The target was a RidA family protein from a Tissierellia bacterium: MKFHKIEGAKPSVGHYSTAVESNNMLFVSGQVPVNQMTGEIVEGDFKVQFLQVLNNLRNVLNSSGLDLENVVKMNVYITDSTKWTEANGIYKEFFGDHKPARTILPVPPLHKGYLVEVDAVAEYK

The starting design was a 70-residue minibinder: GKRKRLTAAEIFLRNAKRYYKKMTPEQKKEFLKKYKEAKKKGKVPYAQAFPVFDKNGKIIKENYHLGVKN

Computed backbone of the complex, before any changes:
Amino acid sequence: MKFHKIEGAKPSVGHYSTAVESNNMLFVSGQVPVNQMTGEIVEGDFKVQFLQVLNNLRNVLNSSGLDLENVVKMNVYITDSTKWTEANGIYKEFFGDHKPARTILPVPPLHKGYLVEVDAVAEYK
Amino acid sequence: GKRKRLTAAEIFLRNAKRYYKKMTPEQKKEFLKKYKEAKKKGKVPYAQAFPVFDKNGKIIKENYHLGVKN
Repeated sequence: MKFHKIEGAKPSVGHYSTAVESNNMLFVSGQVPVNQMTGEIVEGDFKVQFLQVLNNLRNVLNSSGLDLENVVKMNVYITDSTKWTEANGIYKEFFGDHKPARTILPVPPLHKGYLVEVDAVAEYK
Repeated sequence: GKRKRLTAAEIFLRNAKRYYKKMTPEQKKEFLKKYKEAKKKGKVPYAQAFPVFDKNGKIIKENYHLGVKN
């Protein structure tokens, strides 16, 4: 079991790891729409926050020797169910031809007013 | 399956090349220094981008972290 973190990013302060590697898989903790260098929330609408979250996810993957093609499961949590179609469009553009197993789930308001959060599972090849 | 199978080292290098294209001359100089250091030690250069988005979702600035992986 190996605990991953991102060099150059602000360290986590909660009781969790950025990602955990076990049994040839990488389990990525919830990525939120913050600037990874400062930890500050990114001001903006749903699109801005979702792009930030997806980029934060990719940085975790890259730091762990993986990229988008290694993602096998995505969970996308949105606080406004009317954003589902927009989320799907941004998601499709981000992943291109790669289609992980996916859930987009409307949820009650997230911590600190985040509009979106993702977690993921990826696989080493 | 016959899927493309990149090692972690190959993925690190691919990502470093992608970000290098977007770097300023000063950032490229620092990256090349770390790249040479990595090769000398049998290691792989490591780069990540930390984008800043405008209100339209376009990247207006990229901050890079440069390092070395085994």

The site centred on the target helix running from K47 to S64, the loop after it (G65, L66, D67), and the nearby I6 and E7. The binder's first strand lay along that helix, while its first helix covered the loop and reached the acidic D67 and E69. All structures and binding outcomes here were computed from modelled interfaces, not measured. Each candidate was built on the best design so far, the incumbent, and substitutions always name binder residues.

## Candidate 1: F12Y

F12, in the first helix, rested on target G65. Predicted affinity was maintained with tyrosine, and the starting design remained the incumbent. Y12 kept that contact and hydrogen-bonded to the backbone of target S63, a gain perhaps offset by the cost of taking a hydroxyl out of water.

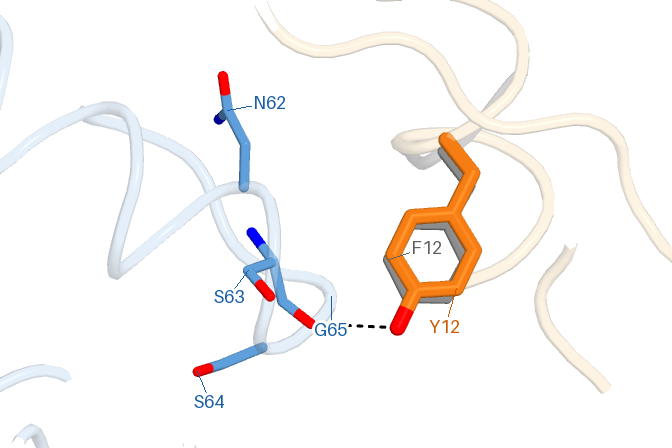
F12Y, with the old side chain gray, the new one orange, and target N62, S63, S64 and G65 blue. Here and below, any dashes link polar atoms that lie close in one sampled model; the text counts only contacts that most of the models share.

## Candidate 2: F53W

F53, on the first strand, lay against target L51 and Q52. The candidate only matched the incumbent in predicted binding and was set aside. Tryptophan additionally reached target V48 and hydrogen-bonded to Q52, suggesting that phenylalanine already covered what mattered.

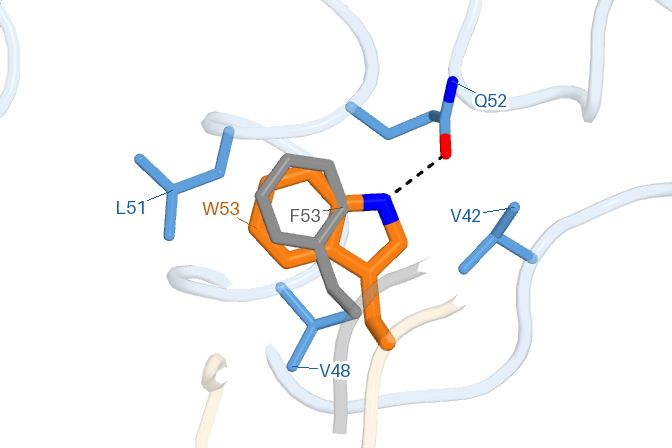
F53W with target V48, L51 and Q52.

## Candidate 3: R3K

R3, in the N-terminal loop, had no stable partner. The substitution probably made no difference to predicted binding and was not kept. Lysine preserved the charge and merely grazed target E69.

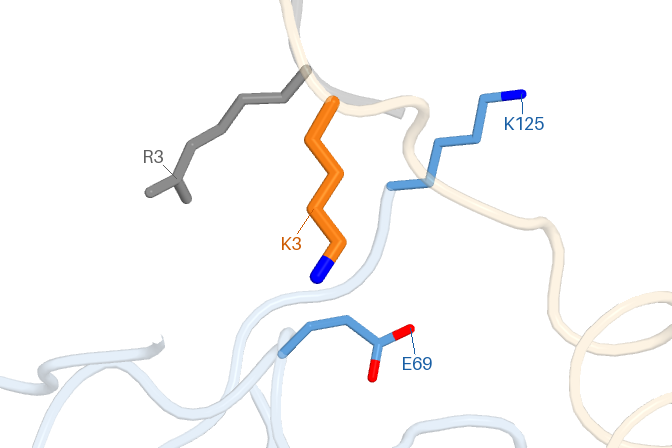
R3K with target E69 and K125.

## Candidate 4: F12M/R18F/Y19N

In the first helix, F12 touched target G65, R18 formed a salt bridge with target D67 despite lying near target R58, and Y19 brushed target N62. The candidate showed a loss in predicted affinity and was dropped. No reliable pose emerged. Removing the salt bridge or either aromatic ring could have contributed.

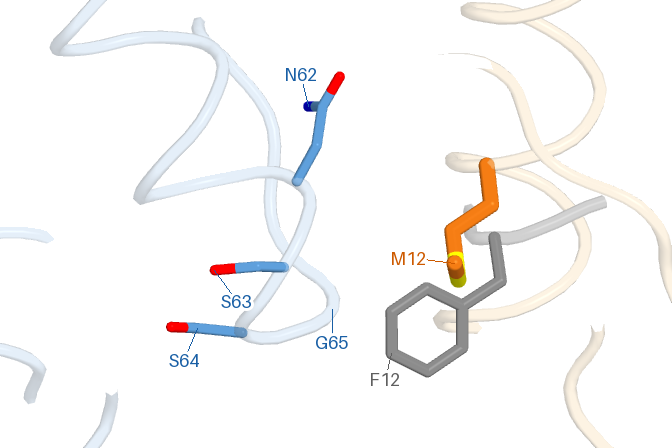
F12M with target N62, S63, S64 and G65.

## Candidate 5: Q48L

Q48, on the first strand, hydrogen-bonded to the backbone of target N59 and touched S63. Predicted affinity increased greatly, and this candidate became the incumbent. Leucine nestled among target I6, N59, N62 and S63, while binder Y46 and H65 gained hydrogen bonds to the target's E7 backbone. Filling this niche with a nonpolar side chain was apparently worth more than glutamine's hydrogen bond.

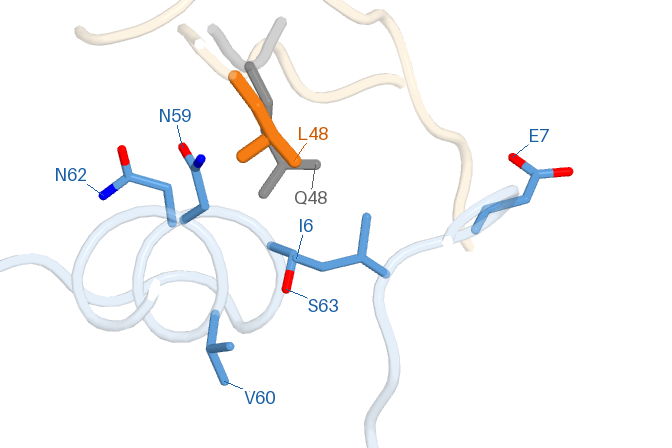
Q48L with target I6, N59, N62 and S63.

## Candidate 6: L48G

L48 sat among target I6, N59, N62 and S63. The incumbent was predicted to remain by far the better binder. Glycine scarcely reached target N59 and N62, and binder I11 and F12 lost some of their contacts. It probably left the niche empty and made the strand more flexible.

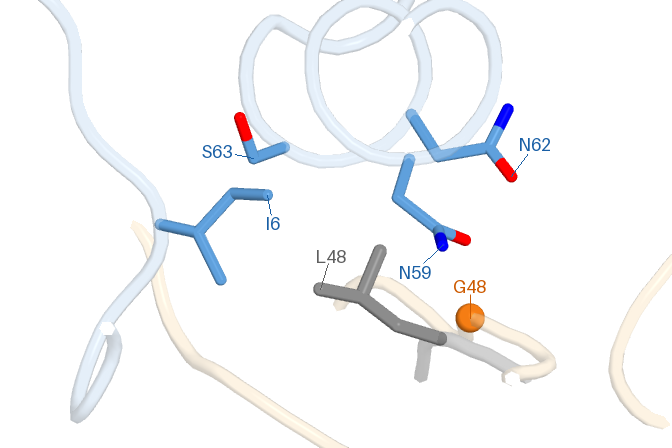
L48G with target I6, N59, N62 and S63.

## Candidate 7: L6F/P51R/G57M

Loop residue L6 skimmed target E69 and K125, strand residue P51 lay on target N55, and loop residue G57 skimmed target K47, V48 and L51. Together the substitutions greatly impaired predicted binding and were rejected. F6 stayed marginal, R51 hydrogen-bonded to target Q52 and N55, and M57 settled against the residues glycine had skimmed. These gains did not explain the result. Lost contacts between the first helix and target S63 to G65, or altered backbone preferences without proline and glycine, might have.

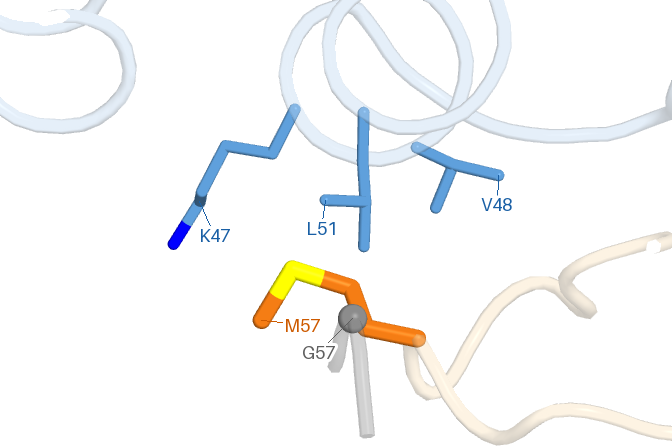
G57M with target K47, V48 and L51.

## Candidate 8: L6Y/I11W/F50R

L6 lay at the margin, helix residue I11 covered target G65 and L66, and strand residue F50 touched target Q36, M37 and N59. The candidate showed a large loss in predicted affinity and was discarded. Y6 found no partner, W11 exchanged target L66 for N62, and R50 retained only M37. Binder R5 also lost its bonds to the target's C-terminus. Tryptophan's bulk may have shifted the helix, but no substitution was isolated.

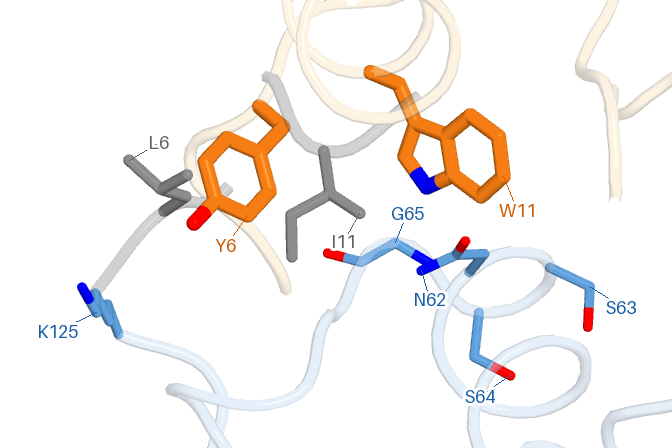
I11W and L6Y with target N62, G65 and K125, the old binder laid onto the new pose.

## Candidate 9: F53E

F53 rested on target L51. Predicted affinity fell sharply with glutamate, so the incumbent stayed. The binder could not be placed with confidence. Since tryptophan had been tolerated, the likely problem was replacing a ring with a charge against a nonpolar patch.

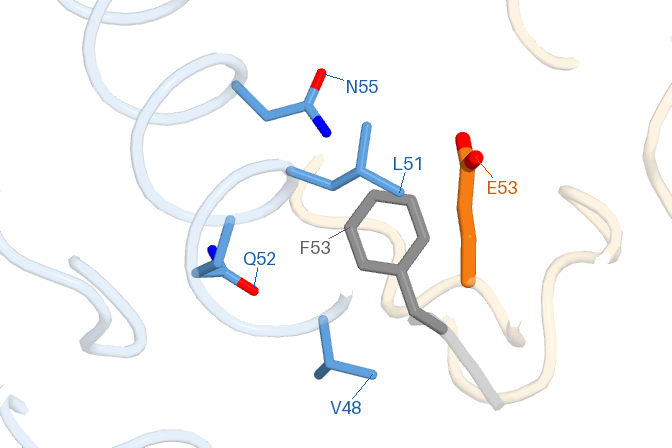
F53E with target V48, L51, Q52 and N55.

## Candidate 10: N15S/Y46S/N56W

Helix residue N15 hydrogen-bonded to target N62. Strand residue Y46 bonded to the target's E7 backbone and touched S63, and the backbone of loop residue N56 bonded to target K47. The incumbent was predicted to bind far better and was retained. No dependable pose was found. The serines may have been too short to reach the old partners, though tryptophan could also have disturbed the loop.

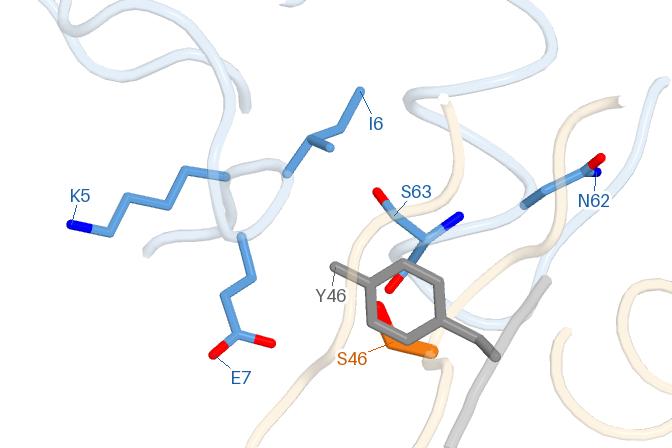
Y46S with target E7, N62 and S63, the variant laid onto the earlier design's pose.

## Candidate 11: R14F/F53R/G57K

Helix residue R14 formed salt bridges with target D67 and E69, F53 covered target L51, and G57 lay just within reach of target K47, V48 and L51. The combination greatly impaired predicted binding and was dropped, leaving no trustworthy pose. Possible causes included the lost salt bridges, another charge at position 53, and added positive charge near target K47.

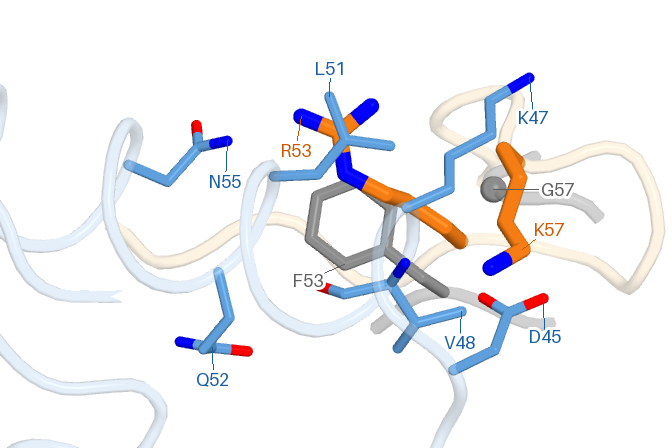
F53R and G57K with target K47, V48 and L51, the variant laid onto the earlier design's pose.

## Candidate 12: A8P/I11T/F12Y

In the first helix, A8 touched target G65, I11 touched G65 and L66, and F12 spanned S63 to G65. The candidate gained predicted affinity and became the incumbent. P8 met target Y124, T11 kept isoleucine's contacts, and Y12 hydrogen-bonded to the backbone of target S63 and G65. Binder N15 switched from target N62 to the L66 backbone. The helix may have seated better on the loop, but credit could not be divided, and F12Y alone had been neutral in the starting design.

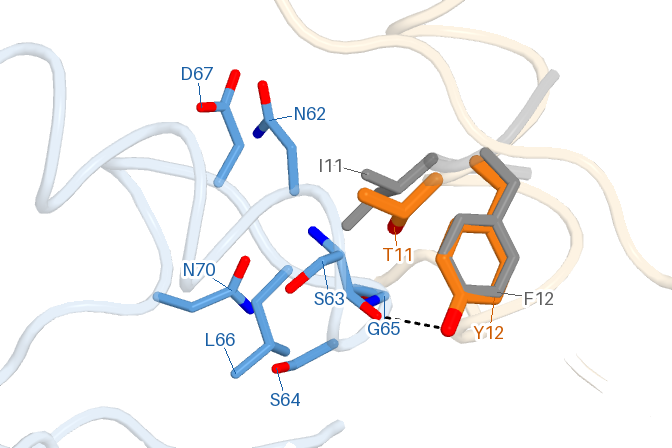
F12Y and I11T with target S63, S64, G65 and L66.

## Candidate 13: K28R

K28, in the second helix, had no lasting target contact. Predicted affinity was maintained, and the incumbent stood. Arginine likewise stayed off the interface.

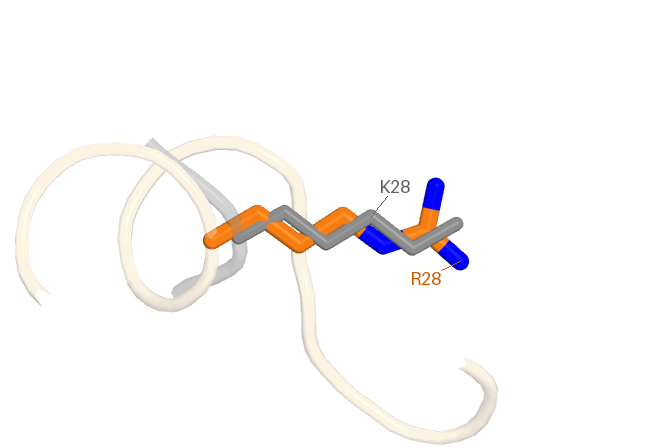
K28R, with no target residue close enough to draw.

## Candidate 14: E62Q

E62, on the second strand, had no regular partner on the target. The candidate matched the incumbent in predicted binding and was not adopted. Glutamine found no partner either, so the charge seemed unimportant.

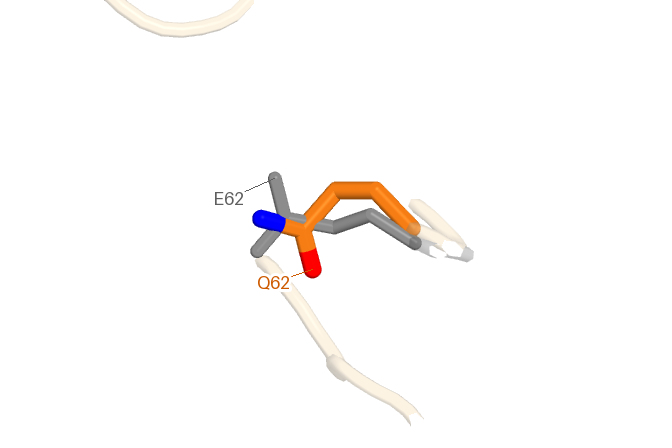
E62Q, with no target residue close enough to draw.

## Candidate 15: F50N/N56D/Y64F

F50 touched target M37, N56 bonded through its backbone to target K47, and Y64, on the second strand, was unengaged. The substitutions probably made no net difference to predicted binding and were not kept. N50 hydrogen-bonded to target N59, D56 preserved the backbone bond, and F64 remained unengaged. Binder H65 took up contact with target M37, possibly compensating for the missing ring.

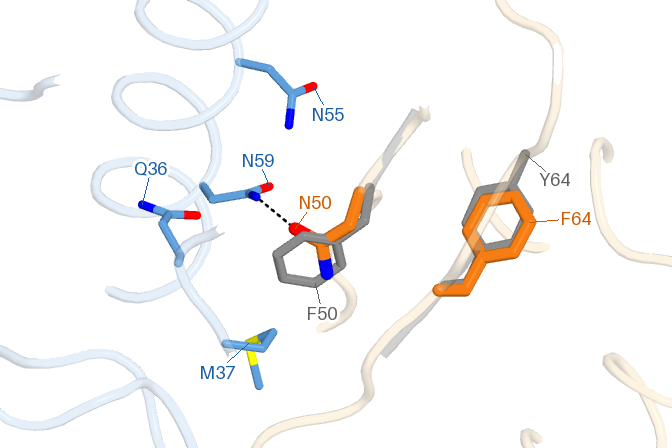
F50N and Y64F with target Q36, M37, N55 and N59.

## Candidate 16: L48I

L48 was in contact with target I6, N59 and N62. Isoleucine brought a large loss in predicted affinity, and leucine stayed. I48 no longer reached target I6, and binder Y46 and V68 lost their bonds to the target's E7 backbone or via their own, although Y46 still bonded to that residue. As the two isomers are similarly hydrophobic, shape was the likely cause: isoleucine branches closer to the backbone.

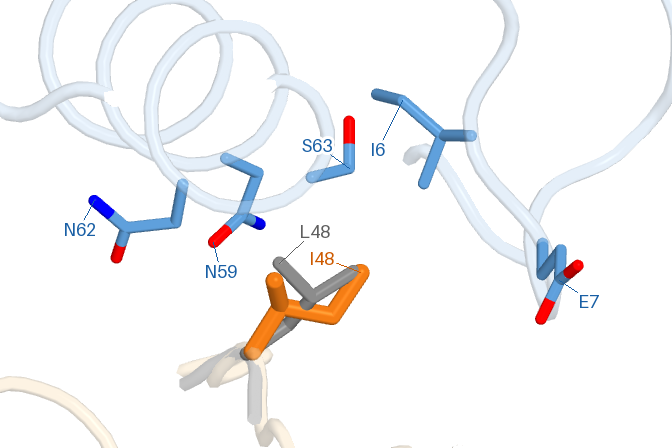
L48I with target I6, E7, N59 and N62.

## Candidate 17: K36R/P45L/N56D

K36 in the second helix and P45 on the first strand had no stable target contacts, while N56's backbone bonded to target K47. Predicted affinity decreased, and the incumbent was retained. R36 and L45 stayed unengaged and D56 kept the bond, so the contacts offered no explanation. N56D had appeared in a neutral combination, which hinted at an indirect effect of the other substitutions.

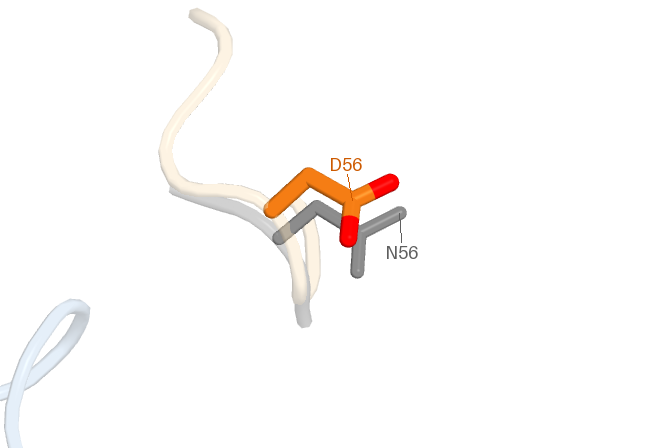
N56D, with no target residue close enough to draw.

## The resulting design

Candidate 12 was the best overall, carrying A8P/I11T/F12Y/Q48L. It was predicted to bind far better than the starting design, with a confidently modelled interface.

Its sequence was: GKRKRLTPAETYLRNAKRYYKKMTPEQKKEFLKKYKEAKKKGKVPYALAFPVFDKNGKIIKENYHLGVKN

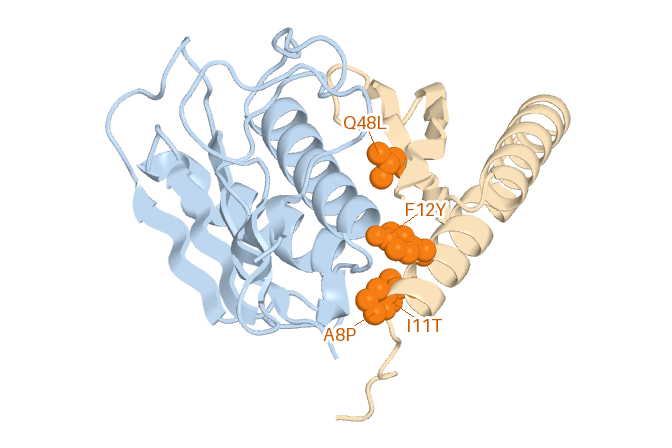
The final complex, with the target pale blue, the binder pale orange, and side chains that differ from the start as orange spheres.

## What the target wanted

The predictions most clearly favored leucine at binder position 48, reaching target I6 from beside N59 and N62. Glutamine, glycine and isoleucine all fared far worse. At position 53 they favored an aromatic ring over target L51, with phenylalanine sufficient and charged side chains to be avoided.

On the first helix, they favored P8, T11 and Y12 as a set against target S63 to L66 and Y124. Binder R14 and R18, facing target D67 and E69, also looked worth preserving, as did N15, Y46 and P51, although these were only ever replaced in combinations. The same caveat applied to avoiding bulky residues at positions 11 and 57.

Position 50 tolerated asparagine in one combination, and conservative changes at positions 3, 28 and 62 gained nothing. Overall, the predictions favored a close fit at position 48 and a well-seated first helix over simply adding contacts.